The target was a Bacillaceae aspartyl-phosphate phosphatase of the Spo0E family, or possibly one domain of it: MTTSLTSSTLGILEEKLEESIIELQEDIKKTVRSYGLTSTRTIGKSKKLDKYIFELQLIKQLKKNL

The starting binder was an antibody Fv: VH: EVQLVQSGAEVKKPGASVKVSCKASGYGSPDPLAHWVRQAPGQGLEWMGRIDPDDGETNYAQKFQGRVTMTRDTSISTAYMELSRLRSDDTAVYYCARLTLRYWGQGTLVTVSS VL: QSVLTQPPSVSEAPRQRVTISCSGSSSNIGDNYVHWYQQLPGKAPKLLIYYNNKRPAGVSDRFSGSKSGTSASLAISGLQSEDEADYYCAARDDSLDATVFGGGTKLTVL

Predicted starting complex, target first:
Amino acid sequence: MTTSLTSSTLGILEEKLEESIIELQEDIKKTVRSYGLTSTRTIGKSKKLDKYIFELQLIKQLKKNL
Amino acid sequence: EVQLVQSGAEVKKPGASVKVSCKASGYGSPDPLAHWVRQAPGQGLEWMGRIDPDDGETNYAQKFQGRVTMTRDTSISTAYMELSRLRSDDTAVYYCARLTLRYWGQGTLVTVSS
Amino acid sequence: QSVLTQPPSVSEAPRQRVTISCSGSSSNIGDNYVHWYQQLPGKAPKLLIYYNNKRPAGVSDRFSGSKSGTSASLAISGLQSEDEADYYCAARDDSLDATVFGGGTKLTVL
Repeated sequence: MTTSLTSSTLGILEEKLEESIIELQEDIKKTVRSYGLTSTRTIGKSKKLDKYIFELQLIKQLKKNL
Repeated sequence: EVQLVQSGAEVKKPGASVKVSCKASGYGSPDPLAHWVRQAPGQGLEWMGRIDPDDGETNYAQKFQGRVTMTRDTSISTAYMELSRLRSDDTAVYYCARLTLRYWGQGTLVTVSS
Repeated sequence: QSVLTQPPSVSEAPRQRVTISCSGSSSNIGDNYVHWYQQLPGKAPKLLIYYNNKRPAGVSDRFSGSKSGTSASLAISGLQSEDEADYYCAARDDSLDATVFGGGTKLTVL
């Protein structure tokens, strides 16, 4: 089974991930206000943000190679 | 692709509660916030709140604070919105929406009548 | 009362251009991204413009968005009968800690 990786497919994935990053950044502002910078919730969301940024970098690299 | 499928229409009496479900499919990572938006007949869109499906954190609009409860069950990719102490002006279509309100469920009509 | 102010209705002839305004404040449009939604009769809303001026895949380039200060605008060029719908702007509001919508604008293509 082969999943086709086209420029348009990677573009859709990139768009979804960029939106998720921005939504999470806005949500982190709220979480910091509610629970503080060092709370388990804030730290957890910060780690999630790092993961998404890394995944976005990978998708951008894949698009360059197409 | 991403689909949000909501539970069916409900008829309720004043004072009752309603719980609407919203099942997501077609998501992988990331798993974005789940929003709830309602629309009374002939009226505009009204944001009710949101829940982070990862940790259950909620953020409710002031108007619904104390009457709305948003929950999720990650094992079945489903978000829930429960509205209590219903009154006739809660008659509306209730939508779930995800990812900067990009993906919308089909809507759930809740009718509150005596 | 909606937090964001839109005209209740606009109308224009086919093939012409119309703009729909959305007025807010520094706590919402001023500091946050604006999104626009199209709602056809009987249907769920559909994302039309996000992050002020970006179009999702599948949305015609006849639709464009802009933001200046605490106001935003949706422009629709080459009007077609299928553009008849309600249009809503939305943004986060930092002081309300909520997502806020405009009251909606009904577009009629005459």

The site lay on the target's helices. It ran from a largely acidic stretch, including Glu15, Glu19, Glu23 and Asp27, to basic residues such as Lys30, Arg33, Arg41, Lys45 and Lys48. Numbering is sequential along each chain rather than by an antibody scheme.

All structures and outcomes came from computer prediction, and none was confirmed by experiment. Each mutant was built on, and compared with, the best design so far, called the template.

## Mutant 1: heavy-chain Asp54Leu

With heavy-chain Asp54Leu applied, predicted binding was reduced. The swap replaced a negative charge in CDR-H2 with a hydrophobic branch. Neither the starting design nor the mutant could be placed reliably on the target, so no contact explained the drop, and the starting design remained the template.

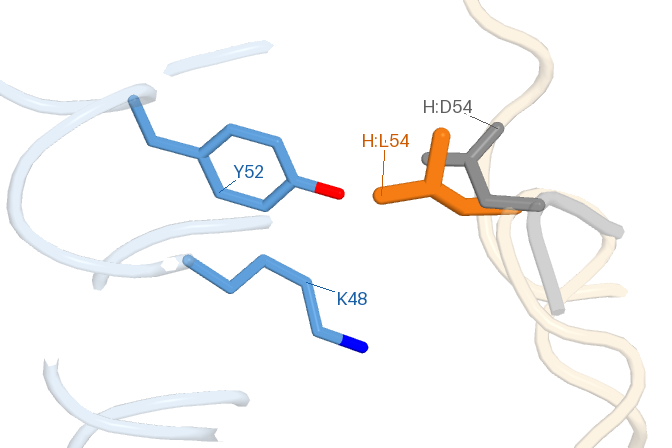
Heavy-chain Asp54Leu near target Lys48 and Tyr52, with the old binder laid onto the new pose, the old side chain gray, the new one orange and target residues blue. Throughout, dashed lines are the polar contacts of just the one model drawn; some don't hold up in repeat predictions, and the text doesn't count them.

## Mutant 2: heavy-chain Leu33Asn, light-chain Asp97Phe

For heavy-chain Leu33Asn with light-chain Asp97Phe, the predicted binding outlook was strongly positive. A well-defined pose appeared where there had been none. In CDR-H1, Asn33 rested against target Glu23 and hydrogen-bonded to Asp27, as an amide can and leucine's side chain cannot. In CDR-L3, Phe97 lay against target Lys30 and Arg33, whose long stems can accommodate a ring. The credit could not be divided, and both swaps entered the template.

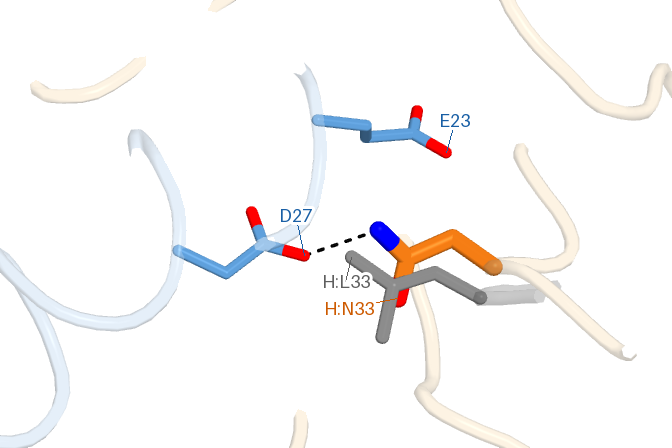
Heavy-chain Leu33Asn with target Glu23 and Asp27.

## Mutant 3: heavy-chain Arg50Tyr, light-chain Tyr50Glu

The predicted affinity with heavy-chain Arg50Tyr and light-chain Tyr50Glu trailed the template's by far. Arg50, in CDR-H2, had formed a salt bridge with target Asp27, despite sitting near the like-charged Lys45. Light-chain Tyr50, a framework residue, had only grazed target Glu15 and Glu19. The mutant had no dependable pose. Losing the bridge or bringing an acid toward two glutamates could each have hurt.

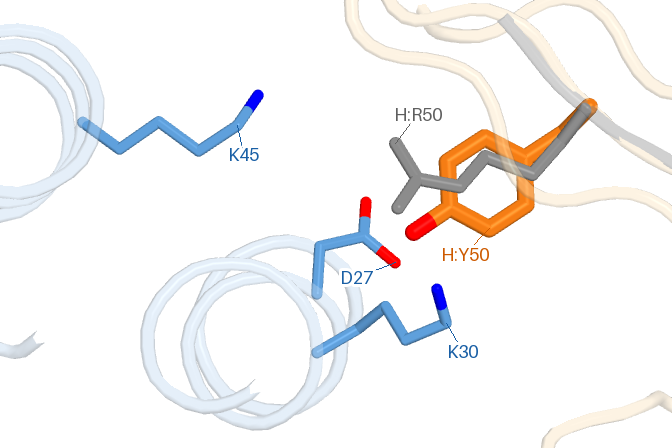
Heavy-chain Arg50Tyr laid onto the earlier pose, with target Asp27, Lys30 and Lys45.

## Mutant 4: heavy-chain Asp52Asn, Thr100Val

The computed binding call for heavy-chain Asp52Asn with Thr100Val was a large loss. Asp52, in CDR-H2, had paired with target Lys45 and Lys48, while Thr100, in CDR-H3, had hydrogen-bonded to target Glu19. Both swaps roughly preserved shape but removed a charge or a hydroxyl. The pose became uncertain, suggesting that polar chemistry mattered at one or both positions.

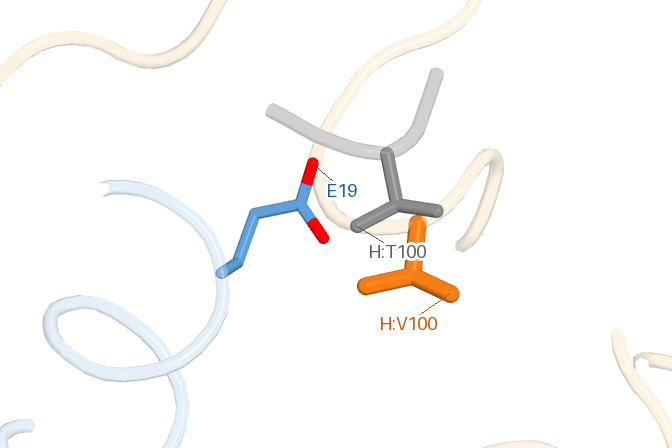
Heavy-chain Thr100Val with target Glu19.

## Mutant 5: heavy-chain Asp54Thr, Asp55Asn

With heavy-chain Asp54Thr and Asp55Asn applied, binding was predicted to fall sharply. These CDR-H2 aspartates had made salt bridges, Asp54 to target Lys48 and Asp55 to target Arg41 and Lys45. The mutant found no reliable placement. Threonine and asparagine can still hydrogen-bond, so this basic patch probably needed the negative charge itself.

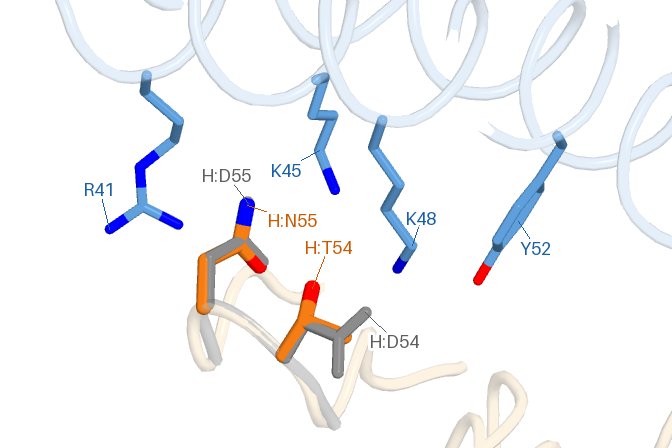
Heavy-chain Asp54Thr and Asp55Asn laid onto the earlier pose, with target Arg41, Lys45, Lys48 and Tyr52.

## Mutant 6: heavy-chain Glu57Ser

The modelled binding outlook for heavy-chain Glu57Ser was strongly negative. Glu57, also in CDR-H2, had hydrogen-bonded to target Thr31, leaned on Arg41 and formed a salt bridge with Lys45. With serine, the pose was no longer well defined. As a lone swap, this showed that position 57 mattered, presumably through its charge, its reach or both.

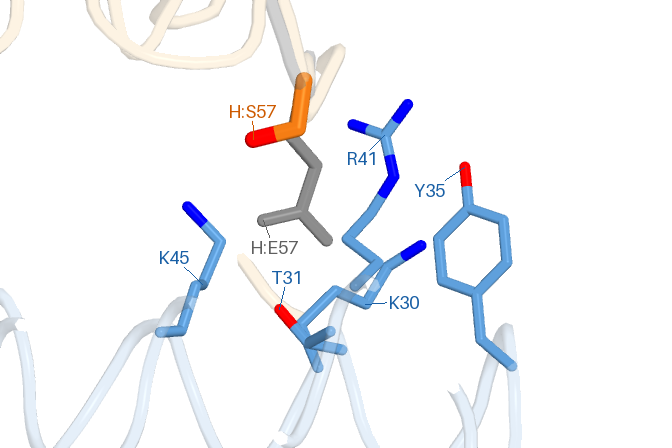
Heavy-chain Glu57Ser laid onto the earlier pose, with target Thr31, Arg41 and Lys45 among the neighbours.

## Mutant 7: heavy-chain Glu57Asp

The predicted affinity conferred by heavy-chain Glu57Asp far exceeded the template's. Aspartate, one methylene shorter, gave up the contact with target Thr31 but formed salt bridges with both Arg41 and Lys45. Heavy-chain Arg50 also stopped packing against target Asp27. Taken with the serine result, this suggested that a well-placed charge mattered more than reach. Asp57 joined the template.

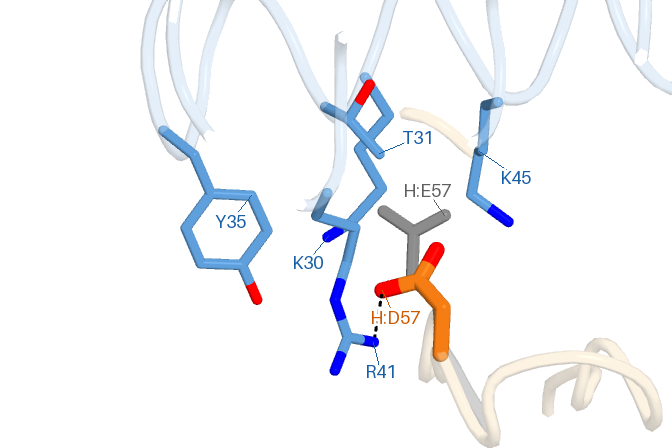
Heavy-chain Glu57Asp with target Thr31, Arg41 and Lys45 among the neighbours.

## Mutant 8: heavy-chain Pro30Ser

The predicted binding call for heavy-chain Pro30Ser was a heavy loss. In CDR-H1, the proline had nestled against target Lys16, Leu17, Ser20 and Tyr52. Serine offered only a backbone hydrogen bond to Tyr52, and new packing between light-chain Tyr50 and target Glu15 did not compensate. Proline probably supplied both a snug nonpolar surface and a stiffer loop.

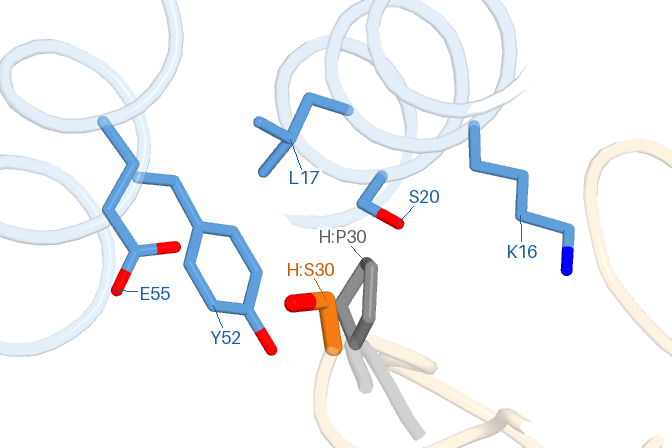
Heavy-chain Pro30Ser with target Lys16, Leu17, Ser20, Tyr52 and Glu55.

## Mutant 9: light-chain Tyr51Phe

With light-chain Tyr51Phe applied, predicted binding was essentially maintained. The CDR-L2 ring still lay against target Glu19 and Ile22 and now touched Glu18, while heavy-chain Thr100 gained packing and a backbone hydrogen bond with target Glu19. The hydroxyl therefore seemed dispensable. The added contacts brought no clear advantage, and the template kept tyrosine.

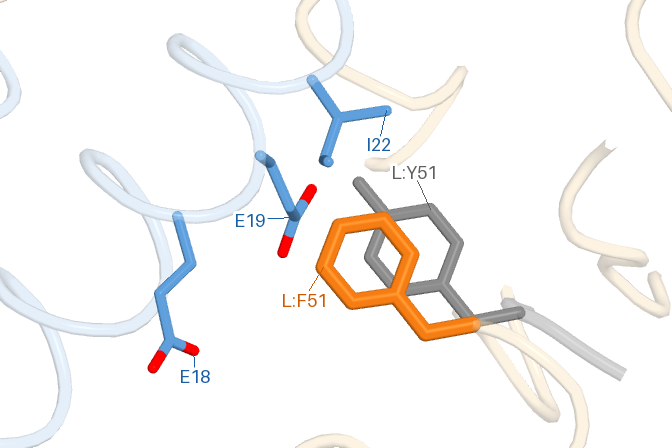
Light-chain Tyr51Phe with target Glu18, Glu19 and Ile22.

## Mutant 10: heavy-chain Asn33Ser

For heavy-chain Asn33Ser, the computed binding outlook was much poorer. Serine kept both the backbone hydrogen bond to target Glu23 and the hydrogen bond to Asp27, and heavy-chain Asp57 gained one to target Thr31. What disappeared was the packing against Glu23. Given the earlier leucine, this position seemed to need polarity and some bulk together, although the contact change was small for so large a drop.

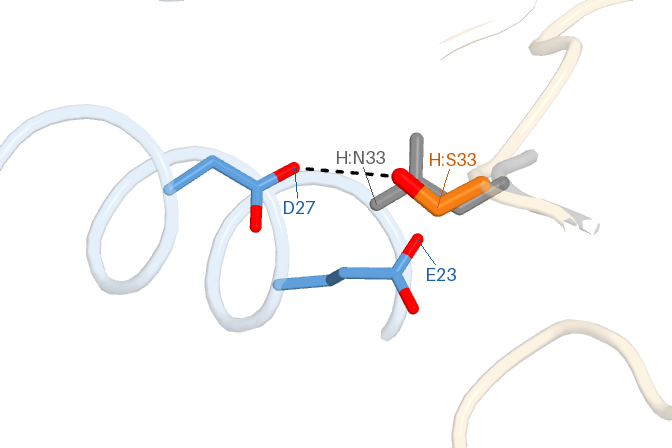
Heavy-chain Asn33Ser with target Glu23 and Asp27.

## Mutant 11: heavy-chain Pro32Phe, Leu99Gln

The modelled affinity with heavy-chain Pro32Phe and Leu99Gln exceeded the template's. Pro32, in CDR-H1, had only brushed target Glu23, whereas phenylalanine spread across Lys16, Glu19 and Ser20. In CDR-H3, Leu99 had rested on target Lys16 and Glu19; glutamine left the lysine but added a hydrogen bond to the glutamate. Heavy-chain Pro30 lost touch with target Leu17. Broader packing, the new bond or both could explain the gain, and the pair was carried forward.

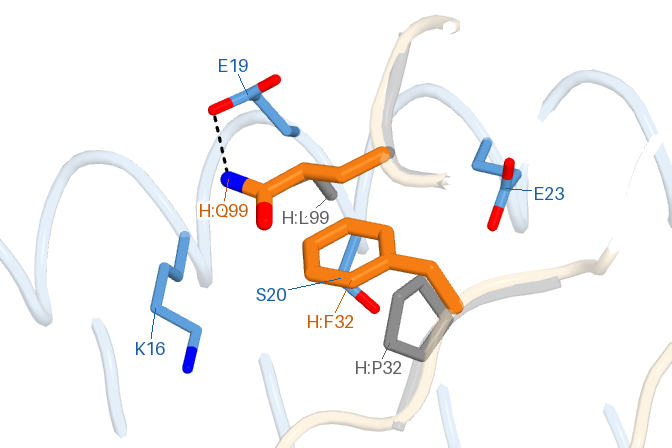
Heavy-chain Pro32Phe and Leu99Gln with target Lys16, Glu19, Ser20 and Glu23.

## Mutant 12: heavy-chain Thr100Lys

The predicted binding call for heavy-chain Thr100Lys was a large loss. Threonine had hydrogen-bonded to target Glu19, and although lysine might seem a natural partner for an acid, the mutant had no trustworthy pose. The long chain may not have fitted. Together with the valine-containing mutant, this pointed to a small polar residue here.

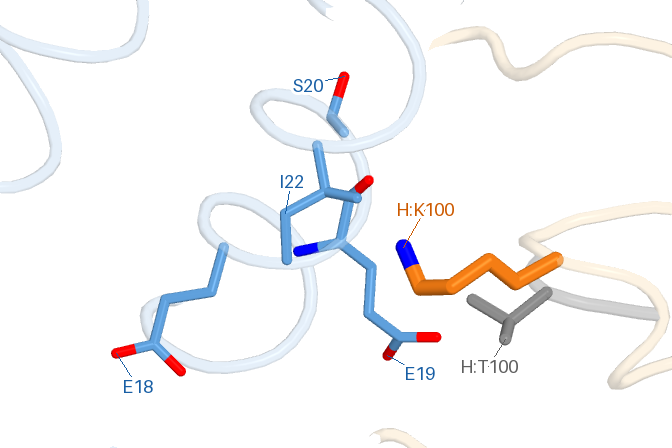
Heavy-chain Thr100Lys laid onto the earlier pose, with target Glu18, Glu19, Ser20 and Ile22.

## Mutant 13: heavy-chain Asp52Gly, Gln99Phe

With heavy-chain Asp52Gly and Gln99Phe applied, expected binding was greatly reduced. Glycine removed an unfavorable approach to target Asp27, but also the salt bridge to Lys45. Phe99 touched target Glu19 without glutamine's hydrogen bond.

The pose shifted, pulling heavy-chain Pro30 off target Lys16 and Ser20, and heavy-chain Phe32 off Lys16. New bonds from heavy-chain Asp31 to target Lys48 and Tyr52, and from heavy-chain Arg50 to target Glu23, did not make up the difference. Either swap could have been responsible.

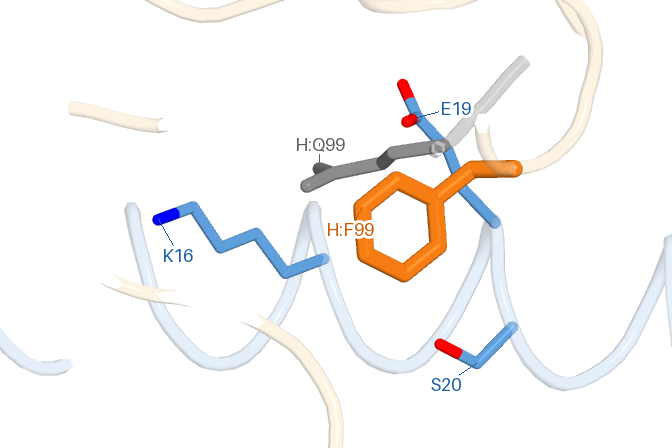
Heavy-chain Gln99Phe with target Lys16, Glu19 and Ser20.

## Mutant 14: heavy-chain Asp55Arg, Asp57Leu

For heavy-chain Asp55Arg with Asp57Leu, the predicted binding outlook was distinctly bleak, far below the template. Both aspartates had paired with target Lys45, and Asp57 also with Arg41. The swaps offered this positive patch a like charge and a hydrocarbon, and no reliable pose remained. Lost attraction and added repulsion were both plausible causes.

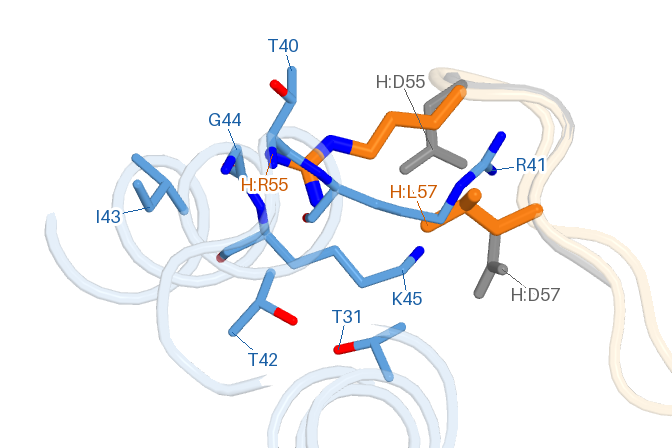
Heavy-chain Asp55Arg and Asp57Leu laid onto the earlier pose, with target Arg41, Lys45 and their neighbours.

## Mutant 15: heavy-chain Asp54Phe, Asp57Glu

The computed affinity with heavy-chain Asp54Phe and Asp57Glu fell far short of the template's. The first swap removed the acid paired with target Lys48, and the second restored the longer, less favored acid facing Arg41 and Lys45. The pose became uncertain. Since Glu57 had supported a defined pose earlier, the loss of Asp54 probably contributed.

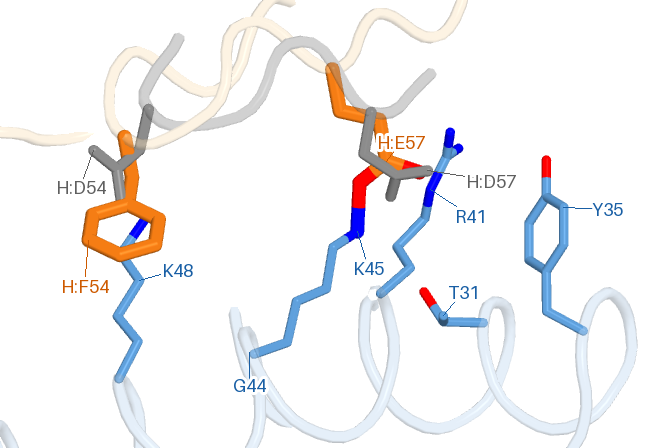
Heavy-chain Asp54Phe and Asp57Glu with target Arg41, Lys45 and Lys48 among the neighbours.

## Mutant 16: heavy-chain Ser29Asp, Gln99Trp

The modelled binding call for heavy-chain Ser29Asp with Gln99Trp was a large loss. Ser29, in CDR-H1, had skimmed target Lys16, but aspartate found no lasting partner. Trp99 lay against Lys16, abandoning glutamine's bond to target Glu19, and heavy-chain Pro30 came away from target Lys16, Ser20 and Tyr52.

New polar links formed from heavy-chain Asp31 and Asn33 and light-chain Arg92 to target Lys48, Glu23 and Asp27, respectively. Both mutants with a ring at position 99 had unseated Pro30, hinting at crowding, though each carried another swap.

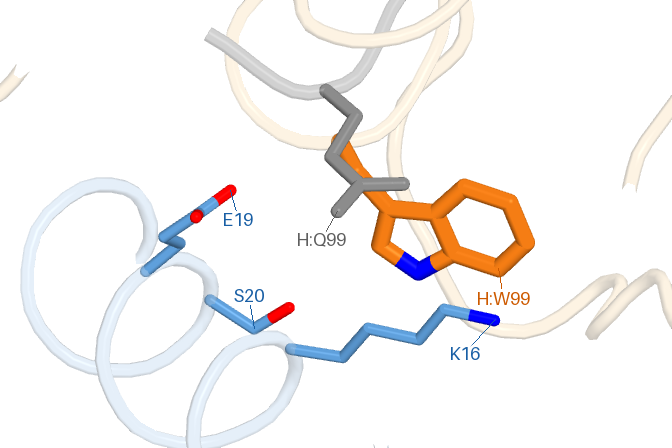
Heavy-chain Gln99Trp with target Lys16, Glu19 and Ser20.

## Mutant 17: heavy-chain Ser29Tyr, light-chain Tyr50Ala

With heavy-chain Ser29Tyr and light-chain Tyr50Ala applied, predicted binding dropped steeply. Tyr29 reached target Leu13 and Tyr52 and hydrogen-bonded to Glu55, while heavy-chain Pro30 regained target Leu17 and light-chain Arg92 paired with target Glu26. However, alanine lost light-chain Tyr50's hydrogen bond to target Glu15, and heavy-chain Thr100 lost its bond to target Glu19. These losses may have outweighed the gains, but neither swap was tested alone.

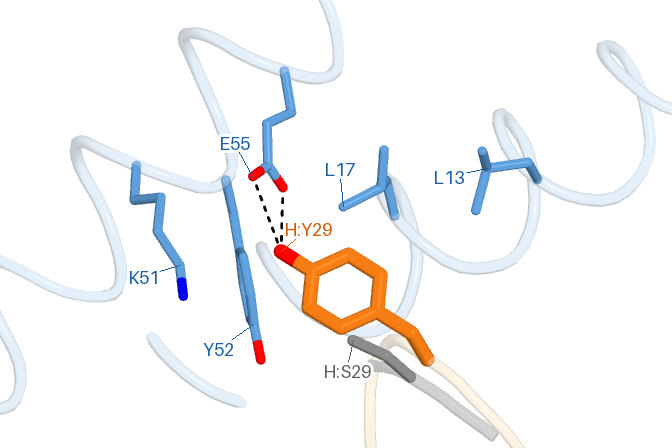
Heavy-chain Ser29Tyr with target Leu13, Tyr52 and Glu55 among the neighbours.

## What the target wants

The best design overall was mutant 11, with a well-defined modelled interface and far better predicted binding than the start. It carried heavy-chain Pro32Phe, Leu33Asn, Glu57Asp and Leu99Gln, plus light-chain Asp97Phe.

Its sequence was: VH: EVQLVQSGAEVKKPGASVKVSCKASGYGSPDFNAHWVRQAPGQGLEWMGRIDPDDGDTNYAQKFQGRVTMTRDTSISTAYMELSRLRSDDTAVYYCARQTLRYWGQGTLVTVSS VL: QSVLTQPPSVSEAPRQRVTISCSGSSSNIGDNYVHWYQQLPGKAPKLLIYYNNKRPAGVSDRFSGSKSGTSASLAISGLQSEDEADYYCAARDDSLFATVFGGGTKLTVL

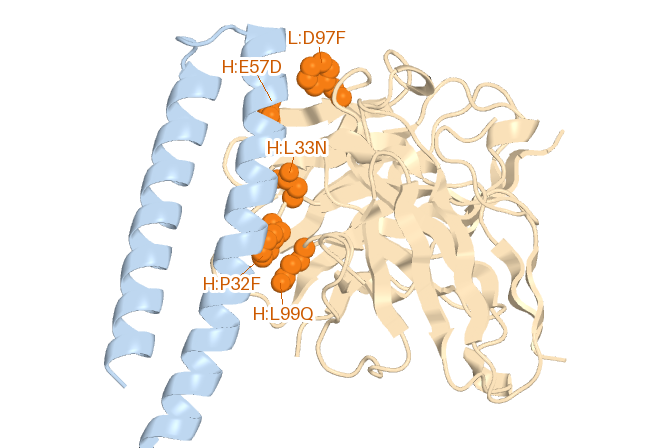
The whole final complex, with the target pale blue, the binder pale orange and side chains that differ from the start as orange spheres.

Opposite target Arg41, Lys45 and Lys48, the predictions favored aspartates at heavy-chain 52, 54, 55 and 57. The evidence was clearest at 57, where aspartate beat glutamate and glutamate beat serine.

Along the target's acidic stretch, they favored well-fitting hydrogen-bond donors: heavy-chain Asn33 at Glu23 and Asp27, heavy-chain Gln99 and Thr100 at Glu19, and light-chain Tyr50 at Glu15. Salt bridges from heavy-chain Arg50 to target Asp27 and from heavy-chain Arg102 to target Glu15 and Glu19 added to this network, though the latter residue was never varied.

For packing, they favored heavy-chain Pro30 and Phe32 around target Lys16 and Ser20, either tyrosine or phenylalanine at light-chain 51 over target Ile22, and light-chain Phe97 against target Lys29, Lys30 and Arg33. Support for Phe32 and Phe97, as for Gln99 and several of the aspartates, came only from paired swaps.

The predictions argued against removing or reversing the CDR-H2 negative charges, putting serine at heavy-chain 30 or 33, placing lysine at heavy-chain 100 and, more tentatively, using large rings at heavy-chain 99. New contacts elsewhere did not rescue mutants that disturbed these anchors.